User: The target is a CdiI immunity protein domain-containing protein from Actinomycetes.

Target sequence: MVIVDVVLETYDAVDFTAWPIAEPSSDRLLALSGRMSSVDVGTAMAVIFSYNKIPVTHAADLTEAHLDQHLAEAEALIAPGGLRFRDTTTDVSIAPGCCFGLENWRDWWDVTRGQEPWLGHDPTPHITHLGQVIRLQQDDGDSPSVEITRGELAGLLTTAQQHFSGFLDLARPWATRTTPGLADQLITALDQYFMITVTE

Starting minibinder: RFSPEQLEEAYEEFARMTPEEIKRAMEQYASRFERLREHYQEKVERARERGGDSREEVKEIFEEFNEHIIYQLVKAVERRRERR

Here is the predicted structure of the unmutated complex.
């Protein structure tokens, strides 16, 4: 059985101090879902603030005007990560390539249409179309593979959206406690820029 | 690993970008560019440590790095324009 995770790379949270964060995992990947601890949500938010260069010293000092100004000037919100696919039978895992960016996660829908979008580098998620079967490999050659149909991939992308939406559901009460007065604005920005809840 | 068609499209879009758009994209995506630079520096170091004719390999690494820089700038500006 193949499963999908929505993952963030956590290295940008290392020196963050404005709110509690978790110790990094050995692979430095954090899965986003509706099952995260409050500390894991805080780690995800620390990554997002740090990666987008949004200054914060103390959570209580964040203001709506500062966030509005940053978002109006940038008109972007990005995050290091993407989608990770794992075959639970073989334990083969295909992680997102460097610099793909979690904000581009919907590019995987192009794969369901027979296309080969850029999915990052080193490792490069390599796609081979074998009719309706898609073979995913980490890099080229004889690397271990995950094989799924285009229909299975479409189902996994729907599941990824559910995981991402679950994260958003946890982020709202976290934001209410941690950055009061900014919760609605922050959740709206996350939803908008990462295209979380928008439907096809 | 970009195709010639992908690179041509990226260069055409890059030519349409204003200096202000480029500056803002570089600022917004600064952390991604820092990560990209670090990654390619590691590749260069590994190529030099392996021995052999590393000059050609290092040139290829730098060419790939430059292609990714342009790709990231184009993608950043396109996403910004889509939200206007």
């Amino acid at each position: 059985m193949v499963i999908v995770d929505v993952v963030l790379e956590t290295y940008d949270a290392v020196d963050f101090t404005a709110w509690p964060i978790a110790e990094p995992s050995s692979d430095r990947l954090l899965a986003l879902s509706g099952r995260m601890s409050s500390v894991d949500v805080g780690t995800a938010m620390a990554v997002i603030f740090s990666y987008n260069k949004i200054p914060v010293t103390h959570a209580a000092d964040l203001t709506e005007a500062h966030l509005d100004q940053h978002l109006a000037e940038a008109e972007a919100l990005i995050a290091p990560g993407g989608l990770r696919f794992r075959d639970t039978t073989t334990d083969v895992s295909i992680a997102p390539g460097c610099c793909f960016g979690l904000e581009n996660w919907r590019d995987w829908w192009d794969v369901t249409r027979g296309q080969e979008p850029w999915l990052g580098h080193d490792p490069t998620p390599h796609i081979t179309h074998l009719g309706q079967v898609i073979r995913l490999q980490q890099d080229d050659g004889d690397s271990p593979s995950v094989e799924i149909t285009r229909g299975e991939l479409a189902g996994l992308l729907t599941t990824a959206q559910q995981h991402f939406s679950g994260f958003l559901d946890l982020a709202r009460p976290w934001a209410t406690r941690t950055t009061p007065g900014l919760a609605d604005q922050l959740i709206t920005a996350l939803d908008q820029y990462f295209m979380i809840t928008v439907t096809e | 690993r970009f195709s010639p068609e992908q690179l041509e499209e990226a260069y055409e879009e890059f030519a349409r970008m204003t200096p202000e758009e480029i500056k803002r994209a570089m600022e917004q995506y600064a952390s991604r560019f820092e990560r990209l630079r670090e990654h390619y520096q590691e590749k260069v170091e590994r190529a030099r440590e392996r021995g052999g004719d590393s000059r050609e390999e290092v040139k290829e690494i730098f060419e790939e790095f430059n292609e990714h820089i342009i790709y990231q700038l184009v993608k950043a500006v396109e996403r910004r324009r889509e939200r206007r």

Model: All structures and effects on binding here are a model's predictions, not measurements.

User: What do the binder edits S31G and Q72N do?

Model: The modelled interaction gets weaker. S31, on helix 2, rests against target Y51 and hydrogen-bonds to its backbone, while Q72, on helix 3, bonds to the backbone of target C99. The shorter replacements lose both bonds and only graze the surface. The starting design remains the template, the best so far.

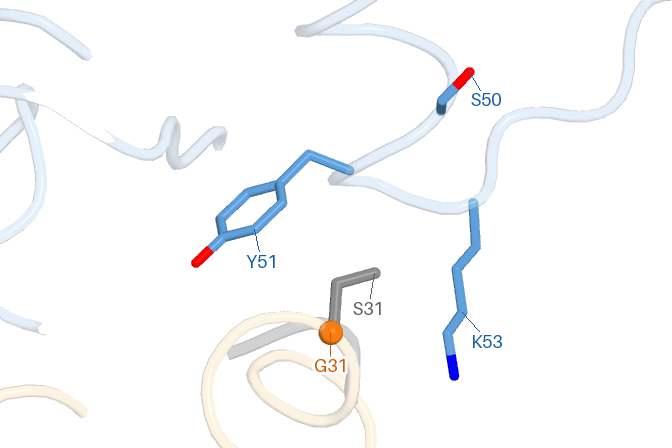
S31G beside target S50, Y51 and K53, with the old side chain gray, the new one orange and target residues blue. Here and below, any dashes link polar atoms that lie close in one sampled model; the text goes by what most predictions agree on, which may be fewer bonds.

User: How about Q28V, S31V and R84E?

Model: They are predicted to be harmful, so the template stays. Q28 lies against target A74 and A76, whereas valine just brushes A76. V31 trades target Y51 for K53, and E84 loses the salt bridge to target E75, whose charge it now shares.

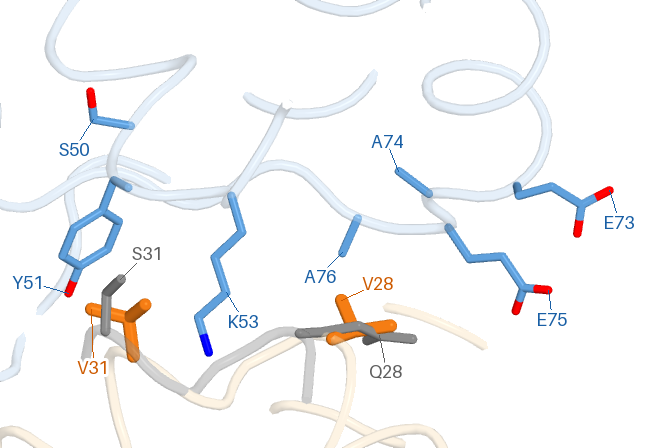
Q28V and S31V with target Y51, K53, A74 and A76.

User: And R1T with R32Q?

Model: This variant is less likely to bind, by the model, and is dropped. R32 touches target Y51, I78 and C99, hydrogen-bonds to Y51 and the A79 backbone, and pairs with E103. Shorter, neutral glutamine engages only target C99. That probably matters more than R1T, in a loop that hardly meets the target.

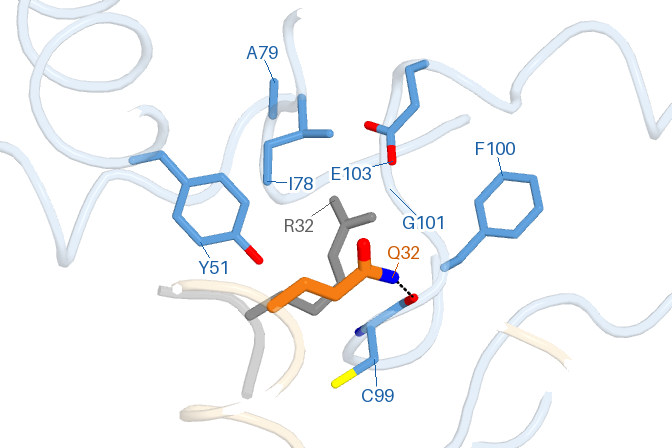
R32Q among target Y51, I78, A79, C99 and E103.

User: What if R32Q comes with E34D and K43M?

Model: The combination is computed to be unfavorable and is not kept. Q32 again reaches only target C99, and M43 gives up lysine's salt bridge to target D122. D34 still pairs with target K53, so the lost positive charges are the likelier cause.

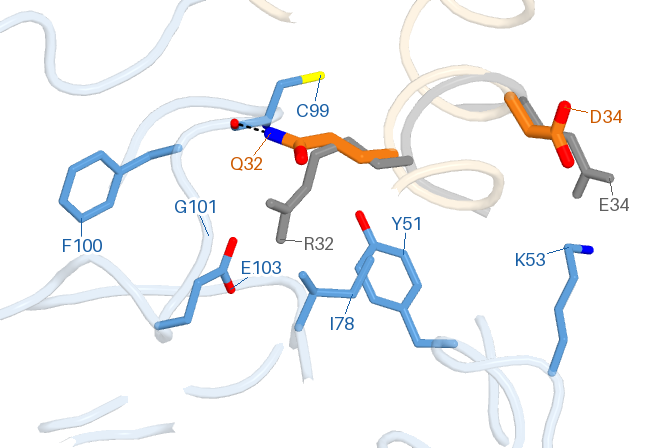
R32Q and E34D with target Y51, K53, C99 and E103.

User: What happens with R24K, R83K and R84H?

Model: They are predicted to be harmless, with no gain to carry forward. K24 loses a hydrogen bond to the backbone of target E73, K83 still leans on target Y193, and H84 replaces the salt bridge to target E75 with a hydrogen bond.

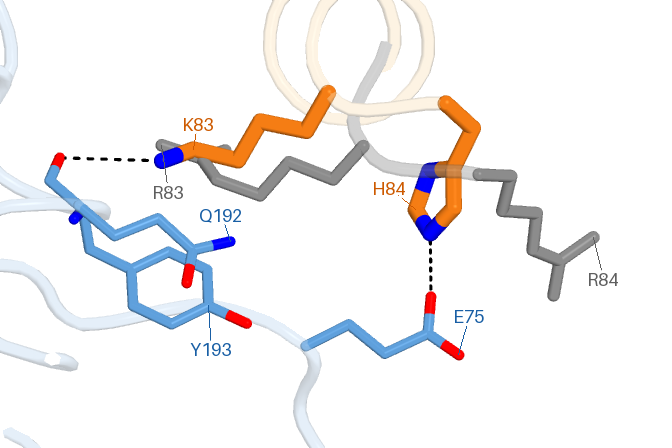
R83K and R84H near target E75, Q192 and Y193.

User: How do S31F and Y40L fare?

Model: The modelled interaction is about the same, and the template stands. F31 loses serine's hydrogen bond but spreads across target Y51 and K53, while L40 lets go of target H121. A gain and a loss may cancel, or neither may matter much.

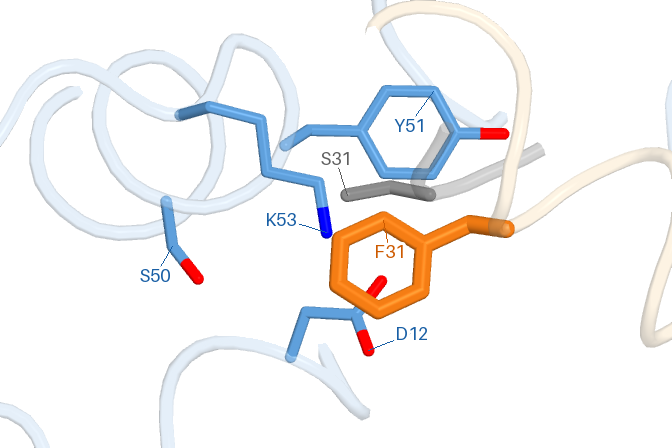
S31F beside target D12, S50, Y51 and K53.

User: What does S31G do alone?

Model: It makes this template far less likely to bind, by the model, and is discarded. The packing and hydrogen bond with target Y51 vanish. So do the salt bridges from binder E34 and K43 to target K53 and D122, suggesting that helix 2 sits less securely.

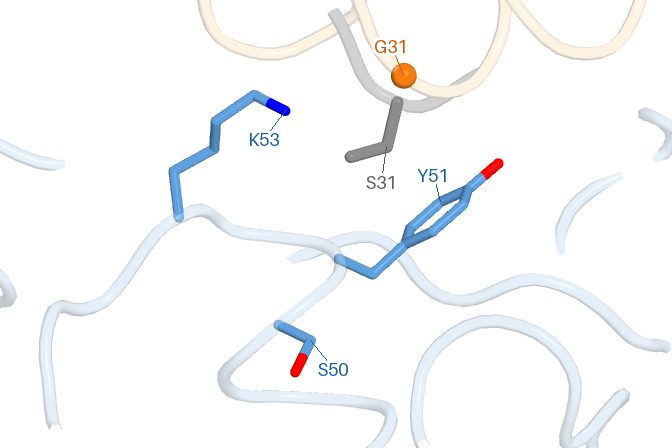
S31G next to target S50, Y51 and K53.

User: And E34W?

Model: It is computed to be neutral, leaving the template unchanged. Tryptophan finds no lasting contact in place of the salt bridge to target K53, so that bridge appears dispensable by itself.

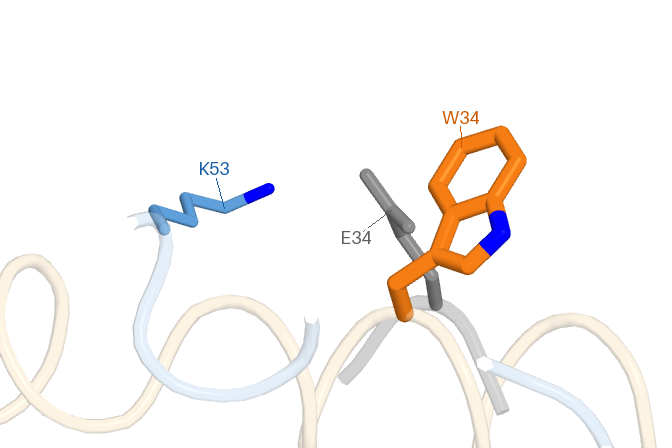
E34W near target K53.

User: What about R35H, H68A and Y71V?

Model: The modelled interaction gets stronger, and this becomes the template. R35 lies against target Y11, whereas H35 hydrogen-bonds to target Y51 and nestles against C98 and C99, where a compact polar ring may fit better. The small A68 and V71 give up aromatic contacts with target W118, and A68 also leaves H121. This round cannot separate the edits' contributions.

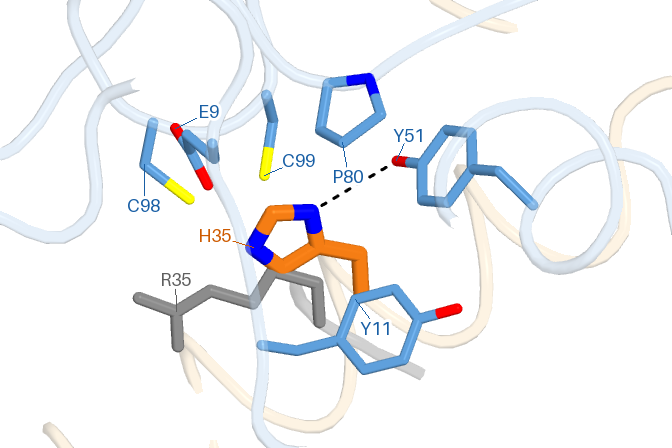
R35H among target E9, Y11, Y51, C98 and C99.

User: What comes of E34D and H39V?

Model: The pair is predicted to be harmless but is not adopted. D34 preserves the salt bridge to target K53. V39 still touches target C98 and D122, without histidine's hydrogen bonds to H121 and D122, so packing may suffice there.

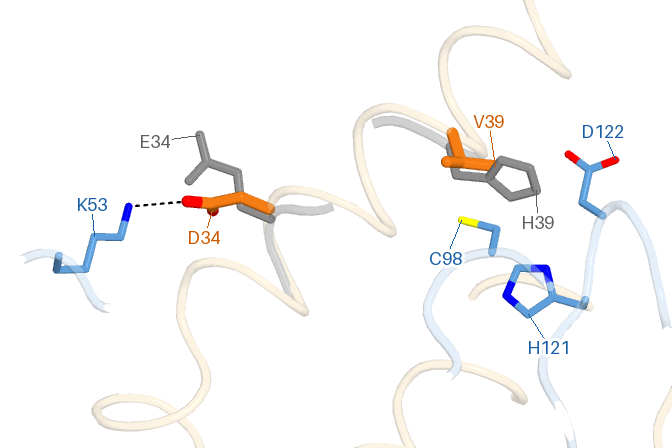
H39V and E34D with target K53, C98, H121 and D122.

User: And S31M, R32D and K43A?

Model: They are computed to be highly unfavorable, so the template stays. The model cannot place this binder reliably, leaving no new contacts to interpret. Plausibly, D32 is repelled by target E103, arginine's former partner, while A43 cannot pair with target D122.

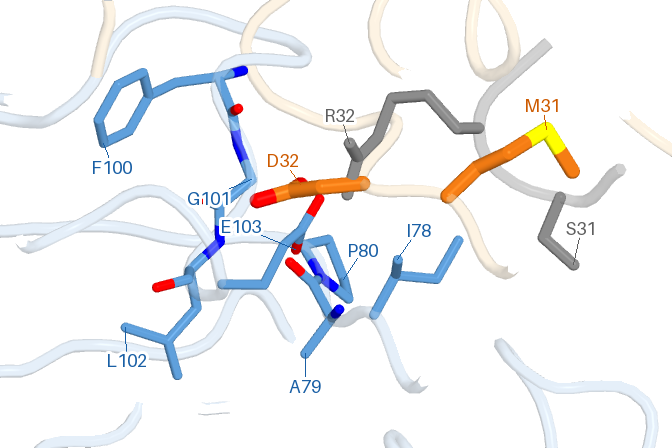
R32D and S31M, overlaid on the earlier design's pose, near target I78, A79 and E103.

User: How does S31A with R80M do?

Model: The design is more likely to bind, by the model, and both edits enter the template. A31 stays against target Y51 without the hydrogen bond, and M80 stays against target E75 without the salt bridge. Nonpolar packing seems sufficient at both sites, though the contacts do not explain the gain.

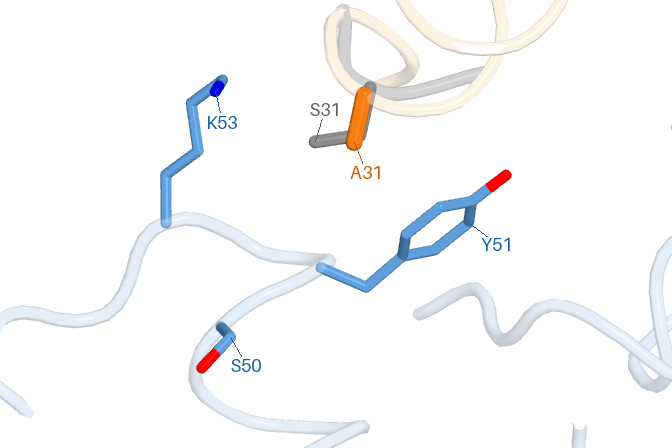
S31A beside target S50, Y51 and K53.

User: What does R83I change?

Model: Predicted binding hardly moves, so R83 stays. Isoleucine sits against target Q192 and Y193 but loses arginine's hydrogen bond to the Y193 backbone, which therefore looks optional.

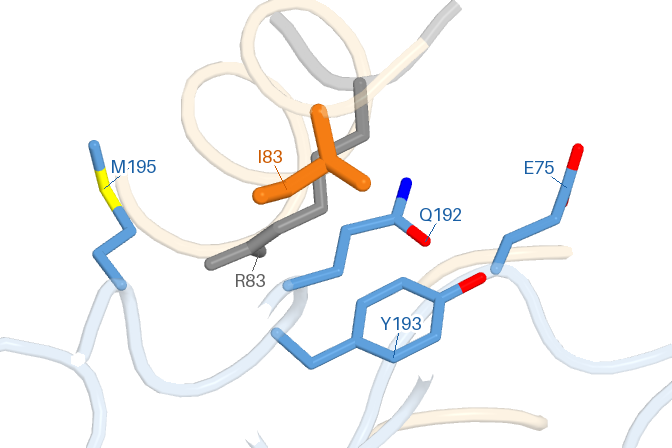
R83I near target Q192, Y193 and M195.

User: And K75H with R83E?

Model: The modelled interaction gets much weaker, and neither edit is kept. K75 touches target N104 and forms a salt bridge with D107, whereas histidine only skims target D107 and W118. E83 still meets target Y193 but loses the backbone bond. Since isoleucine is tolerated at 83, the lost K75 bridge or the added negative charge is the likelier cause.

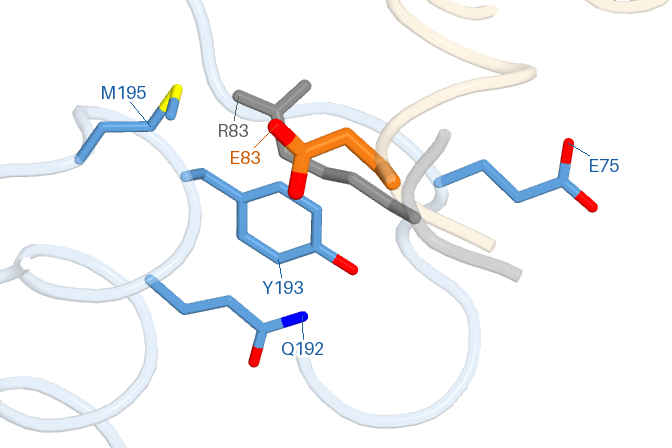
R83E near target E75, Q192 and Y193.

User: What about A31G?

Model: It is predicted to be helpful and joins the template. Glycine gives up most of alanine's contact with target Y51, but binder R32 and H35 now both press against that ring. Glycine here is computed to be very harmful in the starting design, so context matters. Perhaps, once H35 anchors target Y51, removing the methyl group lets the helix settle closer.

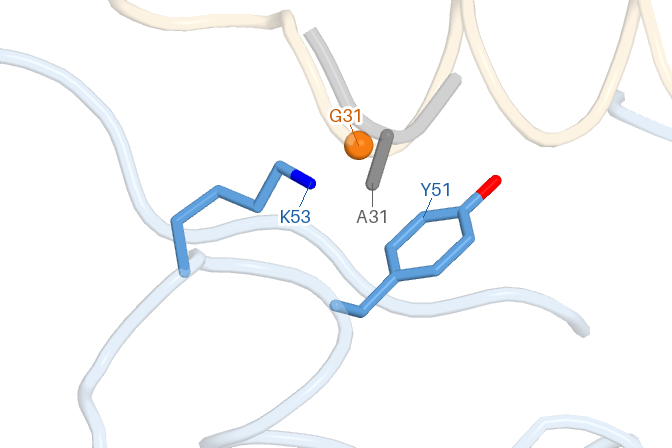
A31G beside target Y51 and K53.

User: How does A30Q fare?

Model: It is computed to be neutral, and the template keeps A30. Both side chains lie against target K53, and the longer amide adds no hydrogen bond there.

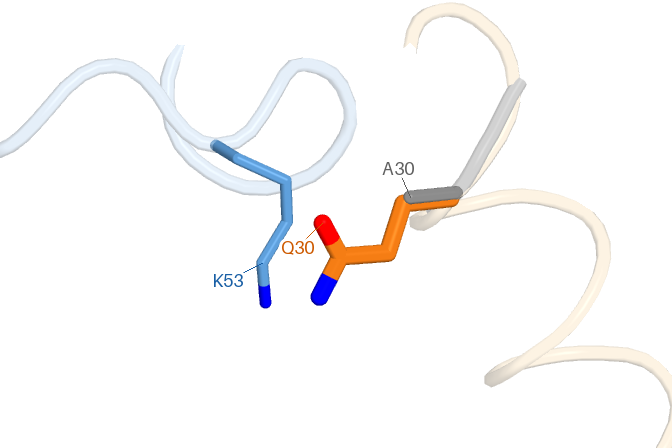
A30Q next to target K53.

User: Which design is best overall?

Model: The template carrying S31G, R35H, H68A, Y71V and R80M. By the model, it is far more likely to bind than the start, and its interface is predicted with confidence.

Its sequence: RFSPEQLEEAYEEFARMTPEEIKRAMEQYAGRFEHLREHYQEKVERARERGGDSREEVKEIFEEFNEAIIVQLVKAVERMRERR

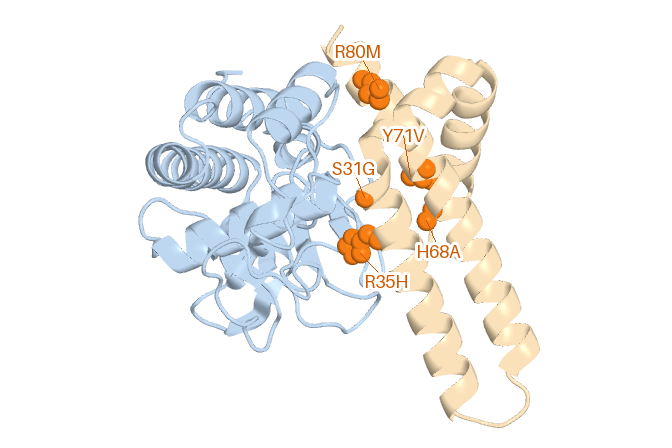
The whole final complex, with the target pale blue, the binder pale orange and side chains that differ from the start as orange spheres.

User: What does this target want from a binder?

Model: The predictions favor a helix 2 that grips target Y51 and C99, with arginine at binder position 32 reaching target E103 and the A79 backbone, and histidine at 35 bonding to target E9 and Y51. They also favor keeping binder Q28 and Q72 for hydrogen bonds to the target backbone, and binder K43 and K75 opposite target D122 and D107. These preferences are inferred from grouped edits.

Binder position 31 does best as glycine, but only in the later template with H35 and its accompanying edits. Positions 68 and 71 can be small, 80 can be methionine, and 30, 34, 39 and 83 tolerate some change.

The predictions argue against shortening Q28 or Q72, removing the positive charges that face the target's acidic residues, or placing an acid at binder position 32 or, less certainly, 83.